Reading a binding site around a histidine: a minibinder on an inclusion body protein

A lone histidine marks the centre of this site, in a loop lined with greasy residues on one side and acidic ones on the other. It can hydrogen bond, stack or sit beside a negative charge, so it places varied demands on a binder. The target is an inclusion body protein from Azospirillaceae, and the binder is a 74-residue minibinder. Every structure and every outcome here is computed; nothing was measured in a lab.

Target sequence: MSTIDIDVVIDTQAVQGLALNPNNSSSNPLPIGHNYAYMITQPKYTISGQATGDLTIRAQEDDVVRWWTVSLYADQRVYAIVYNITKIYSTDPTVITDFIYSTHAQSIPIPNAGNFTQYTMKNEDVSYIQANVEATGSESYGVSFYLVQINADGSNSVVGYYNWDPKITVNN
Starting binder sequence: MKTAEEVIADLRPVVVRLLAEGKLDGLNYRQIYPIIKEHLGDDLDVISFDEFQDVSTETANEYYKRARKLGLIN

Modelled complex:
Amino acid sequence: MSTIDIDVVIDTQAVQGLALNPNNSSSNPLPIGHNYAYMITQPKYTISGQATGDLTIRAQEDDVVRWWTVSLYADQRVYAIVYNITKIYSTDPTVITDFIYSTHAQSIPIPNAGNFTQYTMKNEDVSYIQANVEATGSESYGVSFYLVQINADGSNSVVGYYNWDPKITVNN
Amino acid sequence: MKTAEEVIADLRPVVVRLLAEGKLDGLNYRQIYPIIKEHLGDDLDVISFDEFQDVSTETANEYYKRARKLGLIN
């Protein structure tokens, strides 16, 4: 039994440039191509597509997969939140199941201004989504996210809702 | 046999027409691909699925910008 962490790096500036479909919402996200996110894991779990929107991982039954998300851009006012990872194709076998959405408090080190060899701890909430590997096979699953913009005046707003369908492949 | 550039040029107007007709509503690109294939036939095989998705995303973006500017959608 292994825990396989996938870092989902979203190109928030490129996504923000896309015009939304009519009635865009969390239940009607804009479908996007697979070059707007970069999914990264350890090489030993990678079959193909490392650092692409179509990362195919090697896993075994009872492994746990966890997805966590960051923006590609360091100093930006647009943030990505993955809000749903789910089965979307009834014709695919069910490879991943038992999705758990986690948020928990974390004390994280932040480098000190003017001296990065020193740090100060800051309390933040962190989140991830996890699933269990139930079976061998291949499944395209849905990854849905939205963007939140922090405006110059300090207000915030949702930019839009988006999704794509990467594949997981589990071999014996 | 068409080039990838020629197939992409054929793909864009088909995507725009089907979007305007509402025939792609609520679908992901894996579901859209066979619909487009009915219109383009084997020519679509010249480009990869990744290229298909990227070009179609760019095409939809330009359509929605224009349609919204013209007041055809919200």

The histidine is the target's H34. In the starting model, the binder's Q53 and D54, both on helix 4, lie near it: Q53 bonds to H34 and D54 to neighbouring N35. Further along helix 4, T57, N61, Y64, K65 and R68 cover the target's L18 to P22 loop and the I32-G33 stretch. Helix 2 brings Y29, R30 and Q31 to P31, I32 and Y89. Each step below changes the reference, meaning the best design so far.

Step 1: what does R30->Q do on helix 2? The binder's R30 packs against the target's Y89, forms a salt bridge with D92 and hydrogen bonds to S140.

Prediction: binding is far worse, and the reference stays. The model no longer settles on a reliable placement, so there are no new contacts to read. Glutamine is polar but uncharged, so the lost salt bridge is a likely reason.

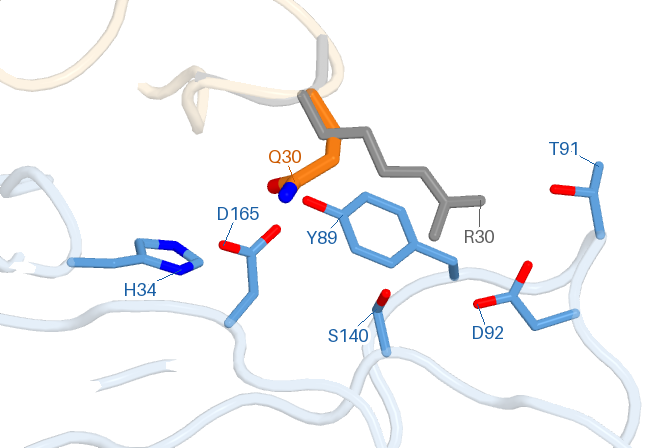
R30->Q, laid onto the earlier pose, with the old side chain gray, the new one orange and target residues including Y89, D92 and S140 blue. In every panel, a dashed line is a polar contact in that particular model; the discussion ignores those that don't recur across predictions.

Step 2: what about R68->M, near the end of helix 4? The binder's R68 hydrogen bonds to the backbone of the target's L20.

Prediction: affinity falls sharply, and the reference is kept. M68 only grazes L20. Methionine's side chain cannot replace arginine's hydrogen bond, which probably contributes to the loss.

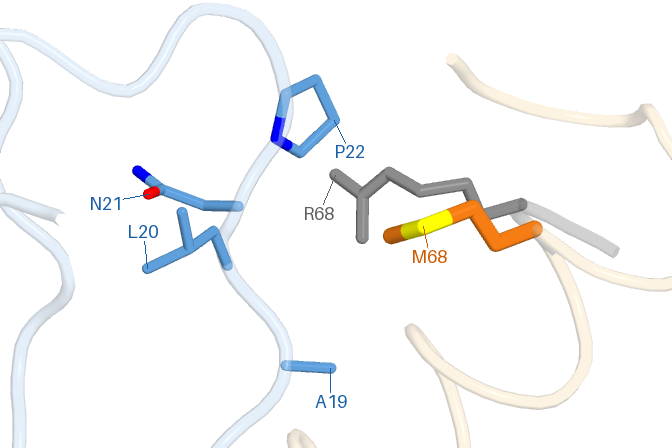
R68->M beside the target's A19, L20, N21 and P22.

Step 3: how does Y33->R fare, at a helix 2 position with no steady contact with the target?

Prediction: the mutant is a better binder and becomes the new reference. R33 still makes no steady contact. Elsewhere, the backbones of the binder's G26 and Y29 gain hydrogen bonds to the target's N28 and D165, and the binder's N28 packs against D165. R30's salt bridge with D92, Q31's packing on Y89 and D54's packing on N35 disappear. These shifts don't clearly explain the gain.

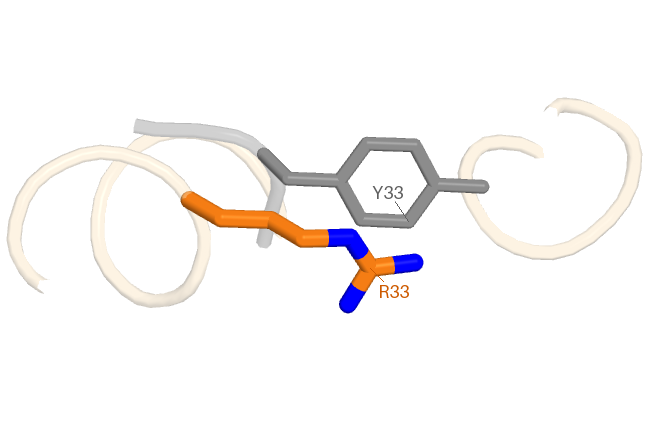
Y33->R on helix 2, with no target residue close enough to be drawn.

Step 4: does the loop before helix 2 tolerate D25->N? The binder's D25 has only slight contact with the target's N28.

Prediction: binding is greatly impaired, and the mutation is dropped. The modelled complex has no dependable arrangement. The swap removes a negative charge at nearly the same size, but so slight a contact does not explain so large a loss.

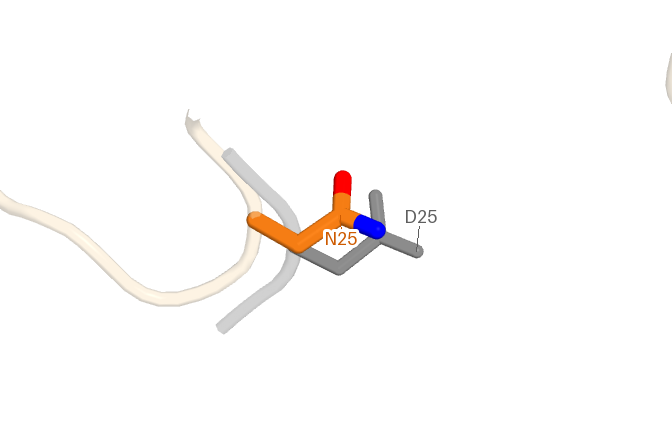
D25->N in the binder's loop, with no target residue close enough to be drawn.

Step 5: what follows from T57->H, midway along helix 4? The binder's T57 packs against the target's L18, I32 and Y36, and hydrogen bonds to the backbone of G33.

Prediction: this is a much poorer binder, so the reference stands. No trustworthy pose emerges for H57. Histidine is considerably bulkier than threonine, and may not fit a spot with so many neighbours.

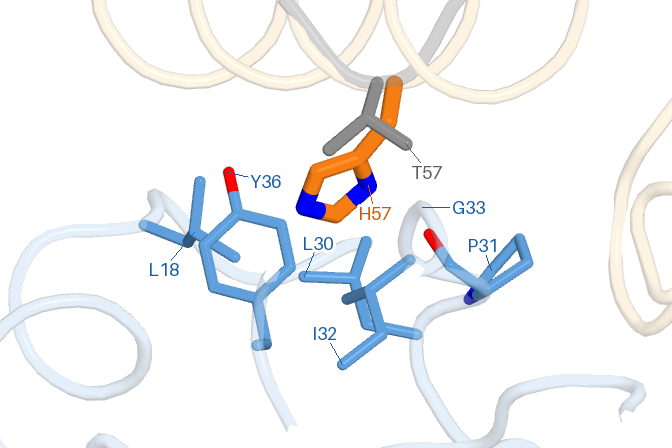
T57->H, laid onto the earlier pose, near the target's L18, I32, G33 and Y36.

Step 6: can a different nitrogen-bearing side chain serve at position 30, as in R30->H? In the current reference, the binder's R30 packs against the target's I88, Y89, S140 and D165. Its side chain hydrogen bonds to the backbone of D165, and its own backbone bonds to Y89 and D165.

Prediction: affinity drops by a large margin, and R30 remains. H30 still packs on Y89 and D165 and bonds to D165, but its contacts with I88 and S140 go, as does T57's packing on L18. Histidine is smaller than arginine and usually uncharged at neutral pH, which may weaken its hold beside an acidic residue.

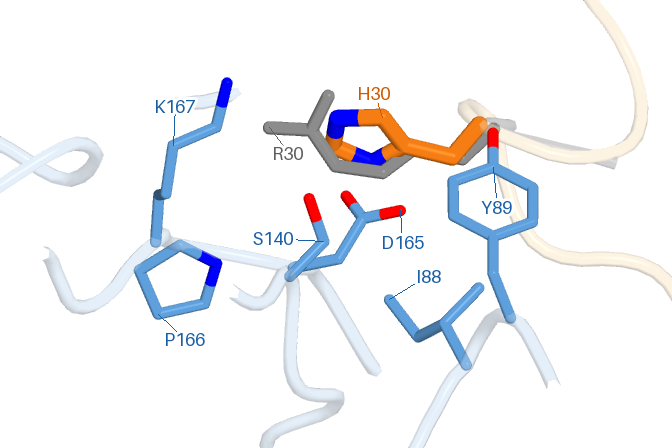
R30->H near the target's I88, Y89, S140 and D165.

Step 7: what does I73->E change near the binder's tail? I73 packs against the target's P22.

Prediction: binding is far worse, and I73 is retained. E73 has no steady contact, and R68 loses its bond to L20's backbone. A charged side chain is a poor substitute for a greasy one against proline, a plausible cause.

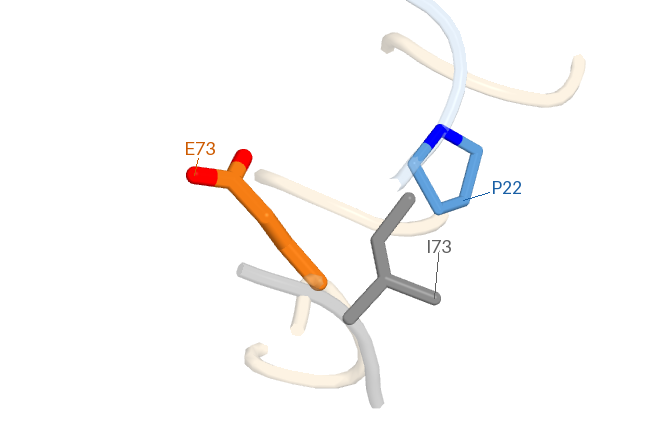
I73->E beside the target's P22.

Step 8: how does R68->H compare at the position where methionine was tried? The binder's R68 again bonds to the backbone of L20.

Prediction: the mutant binds worse, though the drop is not in the largest class, and the reference is unchanged. H68 keeps the bond to L20's backbone, while T57 loses its packing on L18. Histidine's shorter reach may make the bond harder to hold without disturbing its surroundings.

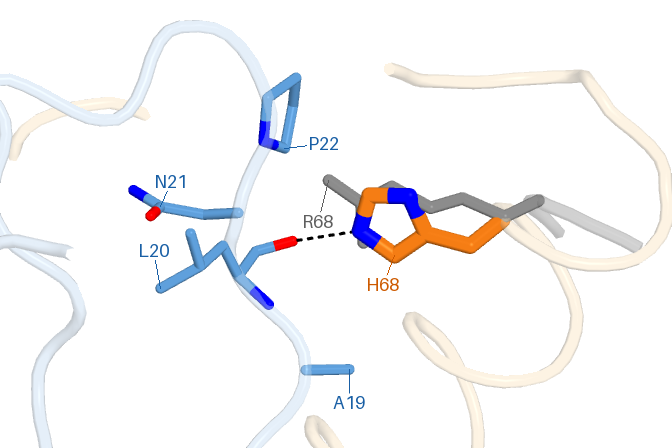
R68->H beside the target's A19, L20, N21 and P22.

Step 9: what does one added hydroxyl do in F49->Y, at the start of helix 4? The binder's F49 lies at the edge of the target's D165, with little contact.

Prediction: affinity rises, and Y49 joins the reference. Y49 packs on D165 and hydrogen bonds to it, and Q53 gains a bond to the same residue, while Y64 loses its packing on L30. The hydroxyl gives the ring a polar partner for the acid, a likely source of the gain.

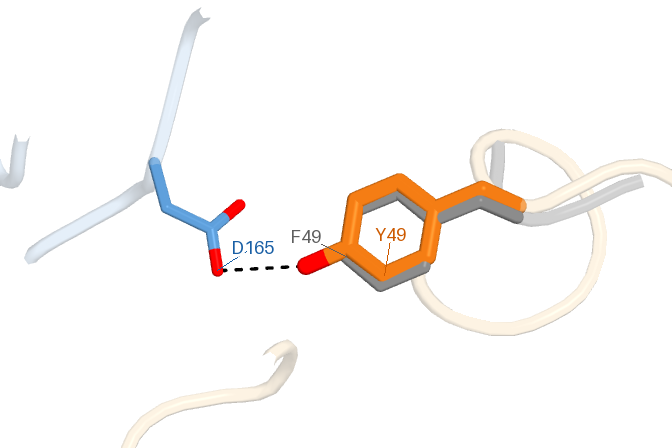
F49->Y beside the target's D165.

Step 10: would a positive charge suit the centre of helix 4, through Q53->K? The binder's Q53 packs on the target's G33 and H34, and hydrogen bonds to H34's backbone and to D165.

Prediction: binding is about the same, so the mutation is not carried forward. K53 forms salt bridges with the target's D54 and D165, and Q31's backbone gains a bond to Y89, but R30 loses its bond to D165's backbone. New charge pairing seems to roughly offset the lost polar contacts.

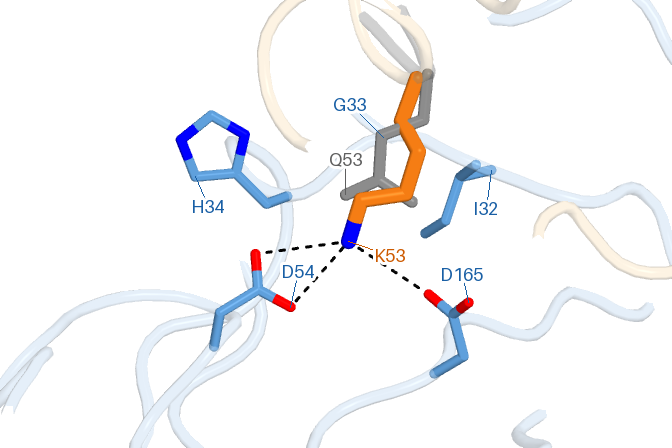
Q53->K near the target's I32, G33, H34, D54 and D165.

Step 11: what does a larger aromatic do in Y29->W? The binder's Y29, on helix 2, packs against the target's P31 and I32.

Prediction: this is a better binder, and it becomes the reference. W29 keeps that packing, its side chain bonds to P31's backbone, and its own backbone bonds to D165. Q53 gains a bond to I32's backbone and Y64 packs on L30, though T57 loses L18. Tryptophan's broader greasy surface suits proline and isoleucine, which probably helps.

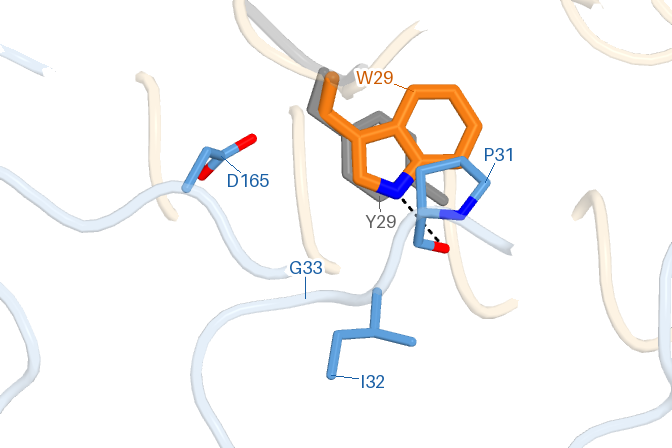
Y29->W near the target's P31, I32, G33 and D165.

Step 12: is I32->M a quiet swap on helix 2? The binder's own I32 only brushes the target's P31.

Prediction: affinity falls heavily, and I32 stays. M32 brushes P31 just as lightly. The losses lie elsewhere: the backbone bonds from G26 to the target's N28 and from W29 to D165, and R30's salt bridge with the target's D54. The direct contact at position 32 doesn't explain the result.

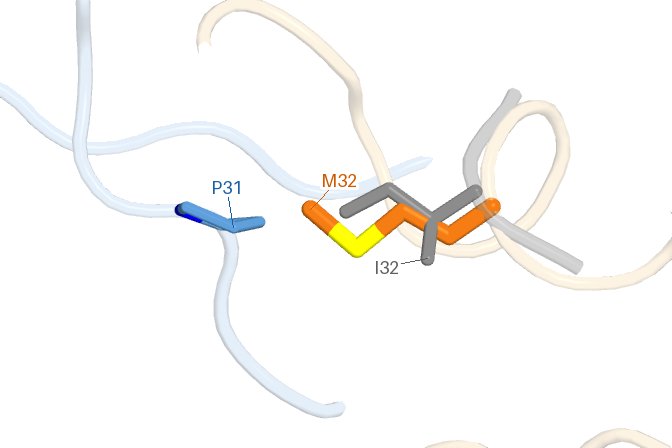
I32->M on the binder, beside the target's P31.

Step 13: does removing a like charge help, as in D50->M? The binder's D50 packs on the target's H34 but sits near another acid, the target's D54.

Prediction: binding is impaired severely, and D50 remains. The model finds no reliable pose. Removing the apparent repulsion brings no benefit; one possible reason is that a greasy side chain suits this polar corner poorly.

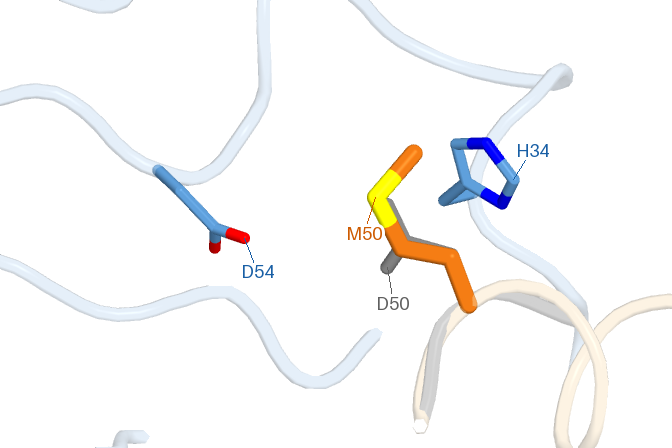
D50->M, laid onto the earlier pose, near the target's H34 and D54.

Step 14: what if the charge is removed one turn along, with D54->N? The binder's D54 hydrogen bonds to the target's H34.

Prediction: the mutant is a poorer binder, and the reference is kept. N54 bonds to H34's backbone instead. R30 loses its salt bridge with D165, and Q53 its bonds to D165 and I32's backbone. Losing the negative charge beside a histidine may contribute.

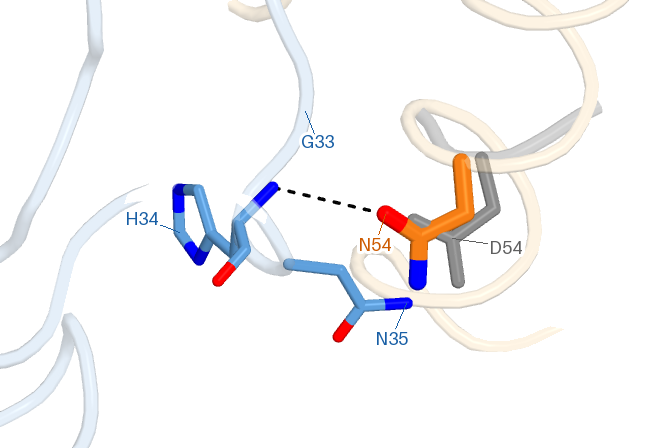
D54->N on the binder, near the target's G33, H34 and N35.

Step 15: does charge alone suffice at position 50, where D50->E keeps the acid but lengthens it? The binder's D50 packs on H34, close to the target's D54.

Prediction: binding is worse, so D50 stays. E50 makes the same contacts and R30 gains packing on K167, so the contacts do not account for the drop. The added length may simply fit less well.

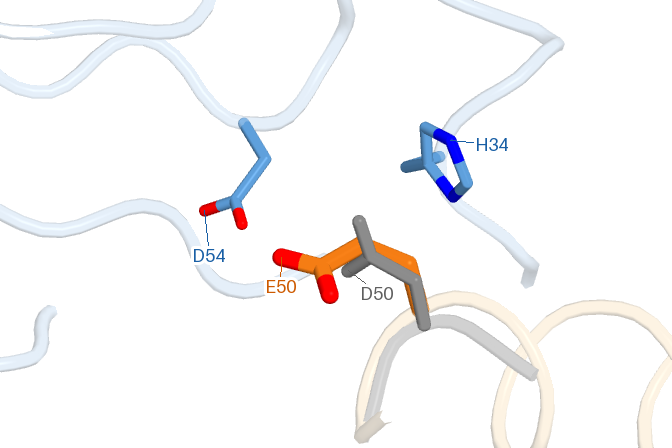
D50->E near the target's H34 and D54.

The overall best is therefore the design from step 11, carrying Y33->R, F49->Y and Y29->W. It is predicted to bind far better than the start, with a confidently modelled interface.

Final binder sequence: MKTAEEVIADLRPVVVRLLAEGKLDGLNWRQIRPIIKEHLGDDLDVISYDEFQDVSTETANEYYKRARKLGLIN

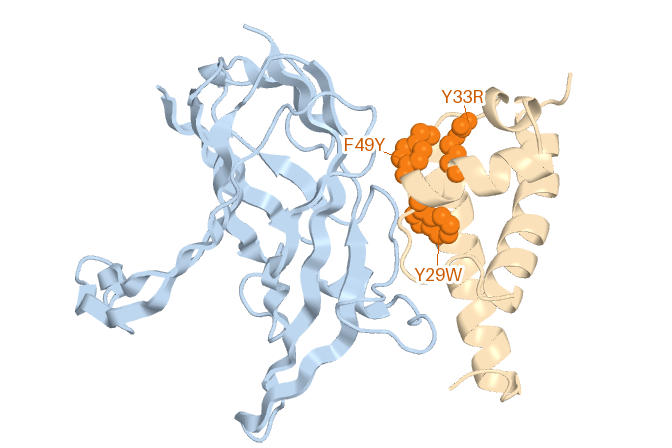
The whole final complex, with the target pale blue, the binder pale orange and the side chains that differ from the start as orange spheres.

What does this target want from a binder? Near its P31 and I32, the predictions favor a broad aromatic at position 29, with tryptophan ahead of tyrosine. Around D165, they favor arginine at 30, where glutamine and histidine both fall far short, and tyrosine over phenylalanine at 49. Around H34, they favor aspartate at both 50 and 54: losing the charge hurts at each, and lengthening the side chain hurts at 50. Position 53 accepts glutamine or lysine about equally.

Along the L18 to P22 loop, arginine at 68 is preferred for its bond to L20's backbone, though histidine shows that keeping this bond is not enough by itself. Position 73 favors a greasy residue against P22, and position 57 favors small threonine over bulky histidine. N61, Y64 and K65 also touch this loop, but were not varied. Avoid putting a charge against P22, or stripping charge from 30, 50 or 54. Treat positions 25, 32 and 33 with care: each matters in the predictions, for reasons the contacts do not reveal.